# A minibinder against a bacterial endonuclease/exonuclease/phosphatase domain

A methionine stood out on a loop of the target, a bacterial endonuclease/exonuclease/phosphatase domain-containing protein. With the phenylalanine beside it, it offered a nonpolar patch among charged and polar loops.

Target sequence: MFSVTTFNIRFDDTSERKKSWELRKTLTKSLLDKYQWDFMGVEEPLLPQMLDMKAMLDWDYFGVGRDDGLEKGEFTAVFYNSTRFTLLQEGHFWLSDTPDVPSIHSTAMFPRICVWGKFADSDGKQFYLFNTHLDHISEEARLFASQLLLKKAAIIAENSPVIVLGDFNTQPNTPTYNYITEKYQDAQLISQKPAKGPTGCFHDFHPLRPENELEKIDYIFVSNEFQVNTYETIVDEVDGFSASDHFPVTANLDWK

Starting binder: MSYYDEFFTDEEMLENLKRLAKAAGGKPEERSKIAYTAREFAKLTPDDPELREEFEKLAEELE

This is the structural model for those sequences.
Amino acid sequence: MFSVTTFNIRFDDTSERKKSWELRKTLTKSLLDKYQWDFMGVEEPLLPQMLDMKAMLDWDYFGVGRDDGLEKGEFTAVFYNSTRFTLLQEGHFWLSDTPDVPSIHSTAMFPRICVWGKFADSDGKQFYLFNTHLDHISEEARLFASQLLLKKAAIIAENSPVIVLGDFNTQPNTPTYNYITEKYQDAQLISQKPAKGPTGCFHDFHPLRPENELEKIDYIFVSNEFQVNTYETIVDEVDGFSASDHFPVTANLDWK
Amino acid sequence: MSYYDEFFTDEEMLENLKRLAKAAGGKPEERSKIAYTAREFAKLTPDDPELREEFEKLAEELE
């Protein structure tokens, strides 16, 4: 069994002290030390934050900055337990009509990417993992992105097991969510044990707000080869401070 | 050009938000998200008070 997590880190937001990475990085390290997730897809960290998280973990990562496919802008990336899993192949693409170059969908605010890796476990079982951060403004852009992502996943992964996770910036029962769930299962809904923590994960730096004010916009989607043993929204905070404006969401997976 | 955005200048960011606001029309969810984004940029542009005011004005129009 192994854990997969998506965690929007929030970029180094210096508009307020509680939002700055300098304050939040100690809380982030505490989460990473406590939970030790085998896979952590991250969204929004800038390069200095990526370097800090790499130093906190004794693990490898893959991923790129969305502005140039190198180190500029917000990263979409995956940290993974390299003692348990071997990265065999990796790639990335932009969620636009020109996926091979830095680019923006016509209704999106920012360039948006999907990053992916092919992995083998210690038994030689292989799967693909995709991490993405979809546009926050336009449902049209998000639906386009999901259609492109699933098309690319079908070509890249063929009949292999697939995990698709990240910040989709969309709620359940939207066109984007419904499109993805025709192919892949929402891990929160199919976990064998009742899901732990709130349904929603986005709290906008208000971790104590009522559950009906939390938005479910981060997802772990899995293909049919995976069993979801547990699912949890991680609600840890200290004195009203959070590691991010999102709670991490995590699933414990097994092979069927 | 802000630290967190190397794809657009702050001025280009404002113009892009204005374009998206026009395209959103009366869609309340998109208007709300554009307004939220404009307020974030206003807080992140402390070195240009006129540009900060432009972001705040756009947010108020959409809220």

The binder's first helix lay against that methionine, target Met109. Its N-terminal loop met target Leu46, Asp67 and Ile104, while its second helix spanned target Ile137 and Arg10. All structures were predictions, and each outcome was computed from the modelled interface rather than measured. Every variant carried edits to the baseline, the best binder up to that point.

## Leu20 to Arg, Tyr36 to Asn

Arginine in place of Leu20 and asparagine in place of Tyr36 made a far poorer predicted binder. Leu20 had rested against target Thr107 and Met109, and Tyr36 had hydrogen-bonded to target Asp204. The variant could not be placed reliably, so any cost of burying a charge remained conjecture.

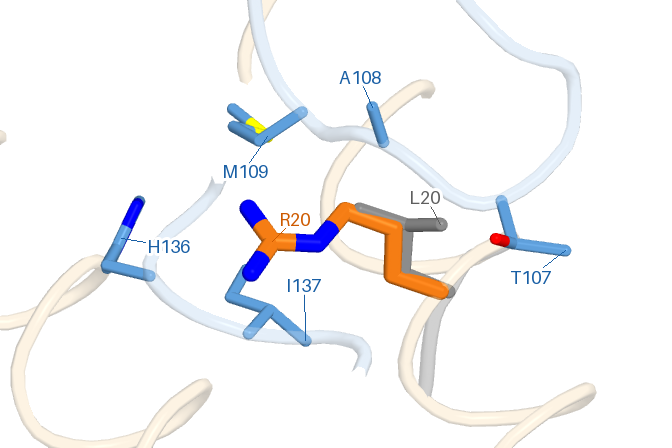
Arginine (orange) in place of Leu20 (gray), overlaid on the baseline pose near target Thr107 and Met109 (blue). Dashes in these pictures mark polar contacts in a single prediction; the text follows the consensus of the predictions, so the two can differ.

## Tyr3 to Phe, Phe7 to His

With phenylalanine in place of Tyr3 and histidine in place of Phe7, predicted affinity fell. Residue 3 moved from target Leu46 to Arg10, Phe11 and Glu74. His7 only grazed target Asp67 and Ile104, which Phe7 had covered along with Pro111, suggesting that a smaller, polar ring fitted less well.

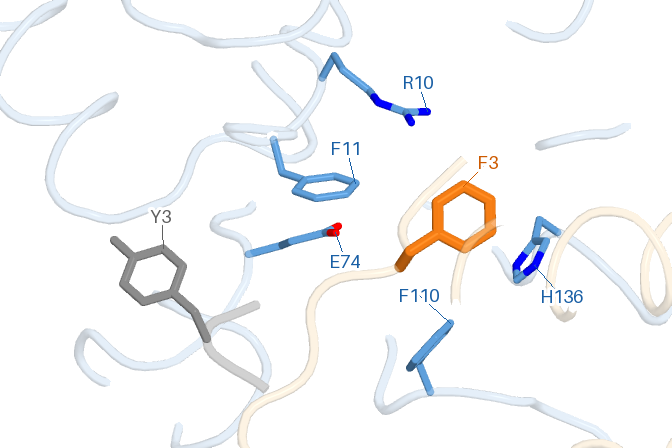
Phenylalanine in place of Tyr3 near target Arg10, Phe11 and Glu74, with the old binder overlaid on the new pose.

## Asn16 to Tyr, Lys33 to Asn

Tyrosine in place of Asn16, with asparagine in place of Lys33, scored far below the baseline. The original residues had touched target Met109 and Ile137, respectively. No trustworthy pose emerged to explain the loss.

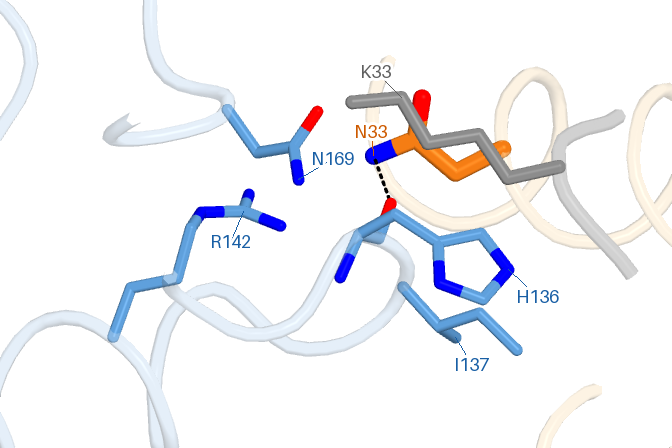
Asparagine in place of Lys33 near target His136, Ile137 and Arg142.

## Arg19 to His, Glu40 to Trp

Histidine in place of Arg19 and tryptophan in place of Glu40 weakened the modelled interaction. His19 lacked arginine's hydrogen bond to the backbone of target Ser106. Trp40 met target Phe11 and hydrogen-bonded to Asp13 and Ser15, but a neutral ring could not keep glutamate's salt bridge to target Arg10.

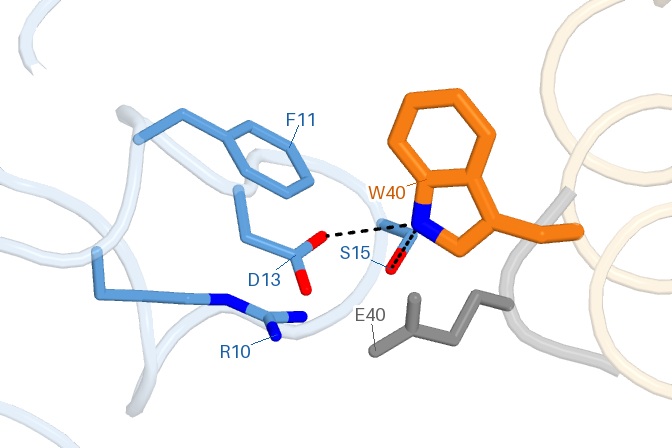
Tryptophan in place of Glu40 beside target Arg10, Phe11, Asp13 and Ser15.

## Lys33 to Met, Phe41 to Ser

Methionine in place of Lys33 and serine in place of Phe41 left predicted affinity about level, and the baseline stayed. Met33 lay against target His136 and Ile137 without lysine's positive charge near Arg142, whereas Ser41 gave up the contact with target Phe110. A gain and a loss may have cancelled.

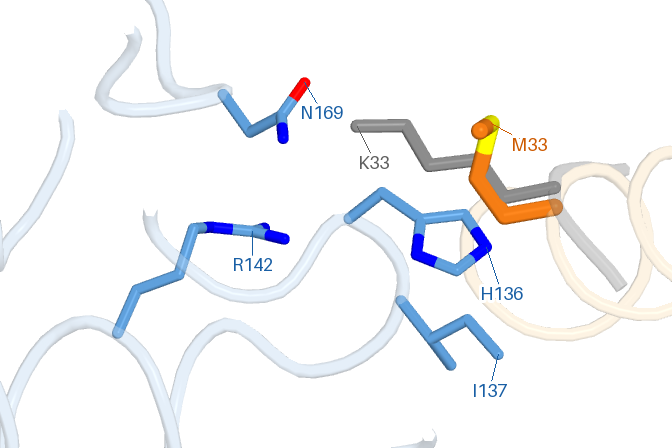
Methionine in place of Lys33 near target His136, Ile137 and Arg142.

## Tyr4 to His, Lys33 to Glu

Histidine in place of Tyr4 and glutamate in place of Lys33 were together expected to reduce affinity. His4 kept target Leu46 but lost Phe11. Although Glu33 hydrogen-bonded to target His136, the pose shifted: binder Ile34 left target Ile137, and binder Tyr36 lost its hydrogen bond to target Asp204.

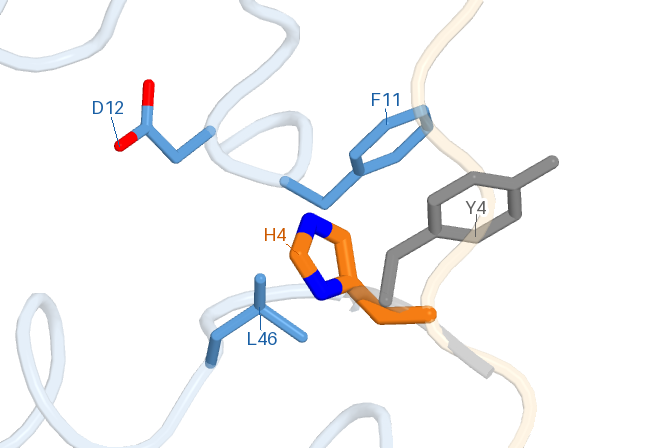
Histidine in place of Tyr4 near target Phe11 and Leu46.

## Glu6 to Gln, Glu30 to Ala

The variant with glutamine in place of Glu6 and alanine in place of Glu30 was a poorer predicted binder. Residue 6 lost its backbone hydrogen bond to target Asp67 and loosened from Lys72, perhaps for want of an opposite charge. Residue 30 only brushed the target in either form.

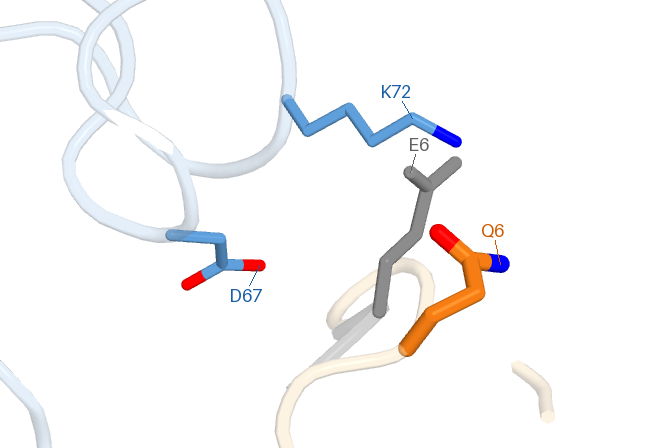
Glutamine in place of Glu6 near target Asp67 and Lys72.

## Asn16 to Phe, Lys33 to Arg

With phenylalanine in place of Asn16 and arginine in place of Lys33, predicted affinity fell sharply. The pose was too uncertain to show what became of the contacts with target Met109 and Ile137. As with tyrosine, a ring at binder position 16 may have been hard to accommodate, though position 33 changed both times.

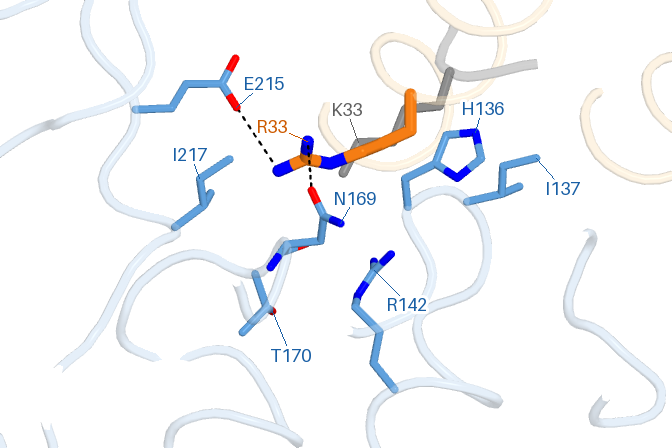
Arginine in place of Lys33 near target Ile137, Arg142 and Glu215.

## Phe7 to Asp, Met13 to Ile

Aspartate in place of Phe7, with isoleucine in place of Met13, scored below the baseline. Asp7 abandoned target Ile104 and Pro111 and brought a negative charge near Asp67, a likely repulsion. The shorter, branched Ile13 scarcely reached target Met109, whereas methionine had engaged both it and Phe110.

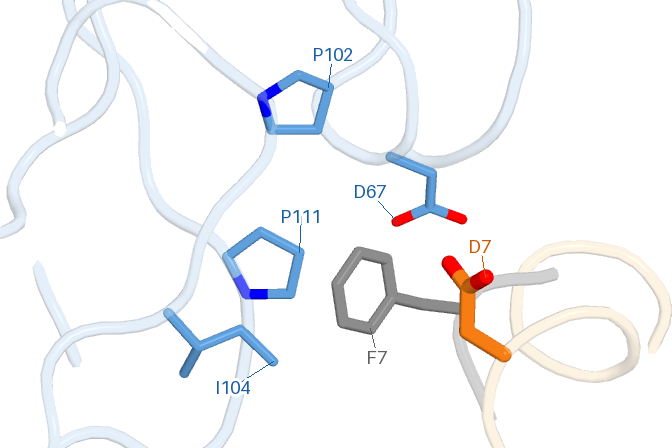
Aspartate in place of Phe7 near target Asp67, Ile104 and Pro111.

## Asp5 to Ser, Asn16 to Arg

Serine in place of Asp5 and arginine in place of Asn16 strengthened the modelled interaction, and both edits entered the baseline. Ser5 removed a like charge near target Asp67. Arg16 kept asparagine's contact with target Met109 and added hydrogen bonds to the backbone of His105, Ala108 and Met109. Arginine's flexible stem and donor-rich tip are well suited to a loop's carbonyls, but either edit could have supplied the gain. Meanwhile, binder Arg19 lost its bond to target Ser106.

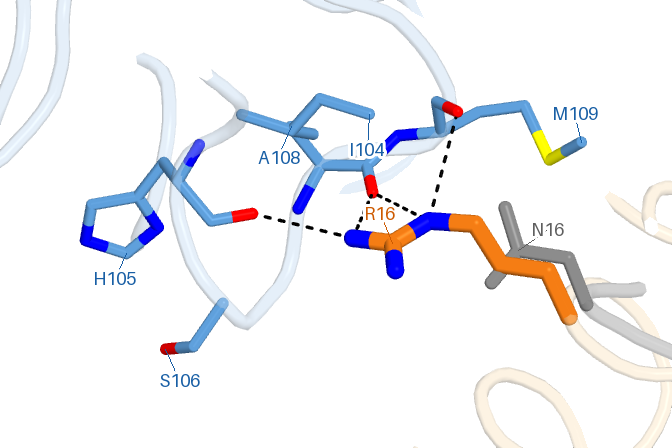
Arginine in place of Asn16 beside target His105, Ala108 and Met109.

## Lys33 to Gln, Lys43 to Arg

Glutamine in place of Lys33 and arginine in place of Lys43 scored about the same as the new baseline and were not kept. The contacts with target Ile137 and Ser15, respectively, persisted, with Arg43 close to the like charge of target Lys19.

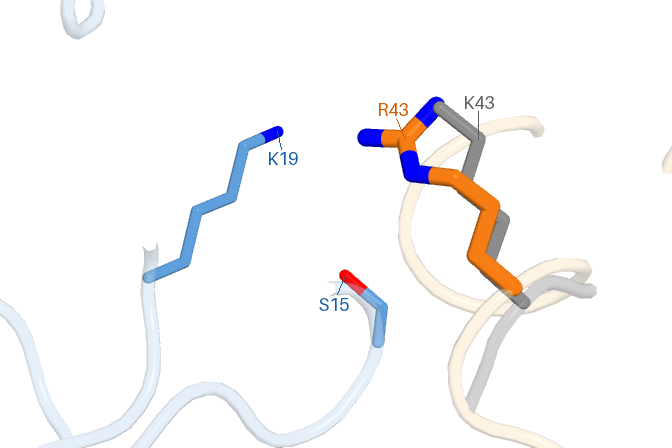
Arginine in place of Lys43 near target Ser15 and Lys19.

## Phe7 to Pro, Glu40 to Asp

Proline in place of Phe7 and aspartate in place of Glu40 lowered predicted affinity. Pro7 retained target Asp67 but lost Pro102, Ile104 and Pro111. Because Asp40 preserved the salt bridge to target Arg10, the missing aromatic ring seemed the likelier cause, although it was not tested alone.

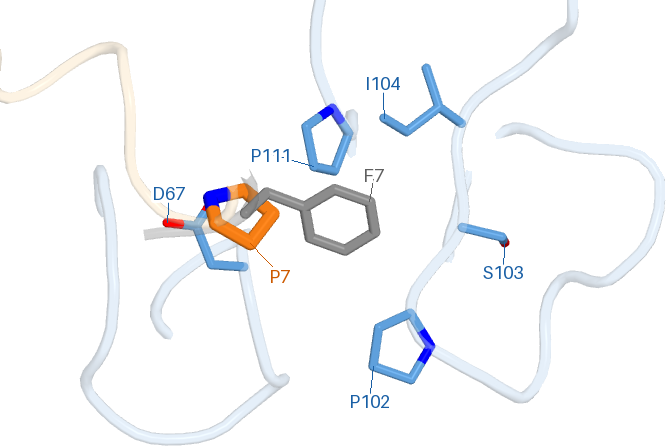
Proline in place of Phe7 near target Asp67, Pro102, Ile104 and Pro111.

## Leu20 to Trp, Lys33 to His

With tryptophan in place of Leu20 and histidine in place of Lys33, the modelled interaction became much weaker. Leu20 had fitted against target Thr107 and Met109, and Lys33 against target Ile137; the variant had no dependable pose. Together with the earlier arginine, this hinted at limited room around binder position 20, though neither edit was isolated.

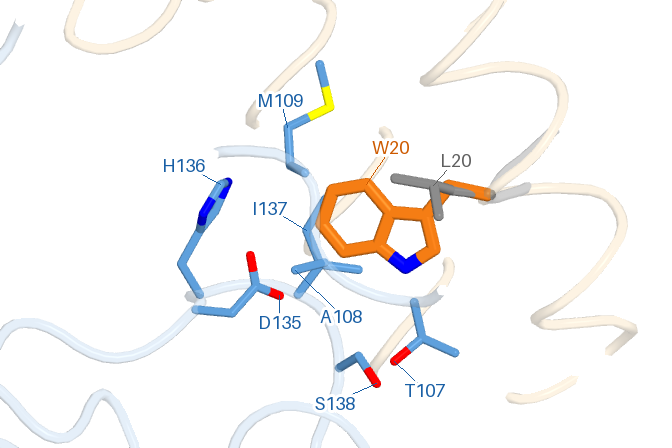
Tryptophan in place of Leu20, overlaid on the baseline pose near target Thr107, Met109 and Ile137.

## Met1 to Arg, Lys33 to Met

Arginine in place of Met1 and methionine in place of Lys33 gave a better predicted binder, which became the baseline. Met1 had made no lasting contact. Arg1 lay against target His136 and Phe202, formed a salt bridge with Glu215 and made a backbone hydrogen bond to Asn169. Binder Ser2 gained hydrogen bonds to target Arg66 and Glu74, while Met33 added target His136 to the existing Ile137 contact. Anchoring the N-terminus plausibly helped, but its share could not be separated from that of Met33.

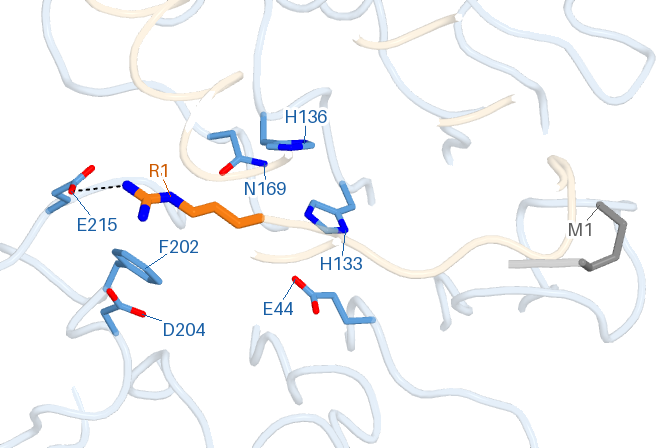
Arginine in place of Met1 near target His136, Phe202 and Glu215, with the old binder overlaid on the new pose.

## Ser2 to Gly, Tyr4 to His

With glycine in place of Ser2 and histidine in place of Tyr4, predicted affinity was essentially unchanged, and the baseline stood. Serine's hydrogen bonds gave way to backbone bonds with target Glu44 and Arg66. His4 kept most of tyrosine's contacts, including target Phe11 and Leu46. Backbone bonding may have compensated for the smaller side chains.

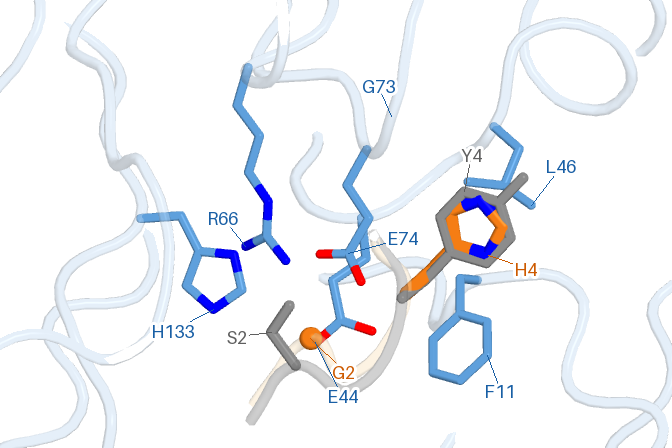
Histidine in place of Tyr4 and glycine in place of Ser2 near target Phe11, Glu44, Arg66 and Glu74.

## Tyr4 to Trp, Phe8 to Lys

Tryptophan in place of Tyr4 and lysine in place of Phe8 were jointly expected to reduce affinity. Trp4 reached target Phe110 and hydrogen-bonded to Glu74 but left Leu46, Arg66 and Gly73. Lys8 kept target Ile104 and lost Phe110. Binder Arg1 also parted from target Asn169, Phe202 and Glu215, suggesting a disturbance that spread along the loop.

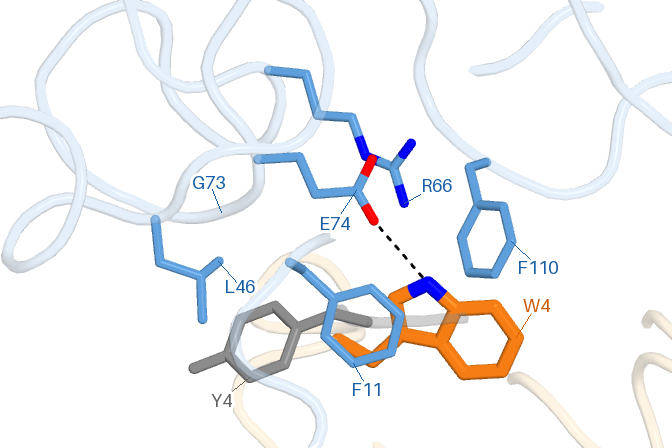
Tryptophan in place of Tyr4 near target Phe11, Leu46, Glu74 and Phe110.

## The final design and what the predictions favored

The best design carried arginine in place of Met1, serine in place of Asp5, arginine in place of Asn16 and methionine in place of Lys33. It was a far better predicted binder than the starting design, with a confidently modelled interface.

Final binder: RSYYSEFFTDEEMLERLKRLAKAAGGKPEERSMIAYTAREFAKLTPDDPELREEFEKLAEELE

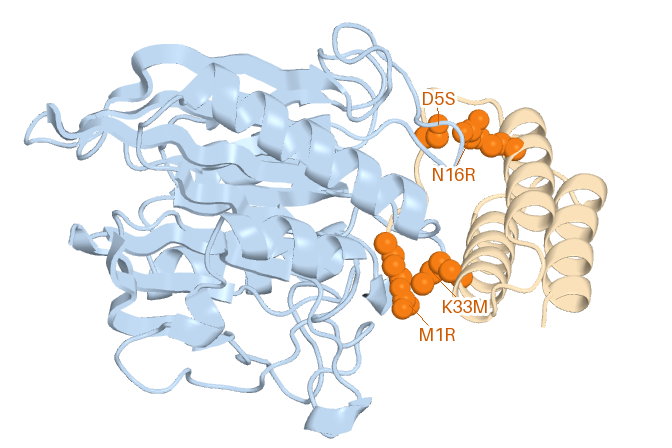
The final complex, with the target pale blue, the binder pale orange and the changed side chains as orange spheres.

Around target Met109 and Phe110, the predictions favored nonpolar cover from binder Met13, Leu17 and Leu20, with binder Arg16 donating hydrogen bonds to the target backbone. In the binder's loop they favored arginine at position 1 facing target Glu215, an uncharged residue at 5, glutamate at 6 beside target Lys72, and phenylalanines at 7 and 8 against target Ile104. Along the second helix they favored methionine at 33 against target His136 and Ile137, and an acidic residue at 40 opposite target Arg10.

Because edits came in pairs, these preferences remained inferences. With that caution, the predictions argued against aromatic rings at binder position 16, residues larger than leucine at 20, smaller replacements for binder Phe7, and added negative charge beside target Asp67.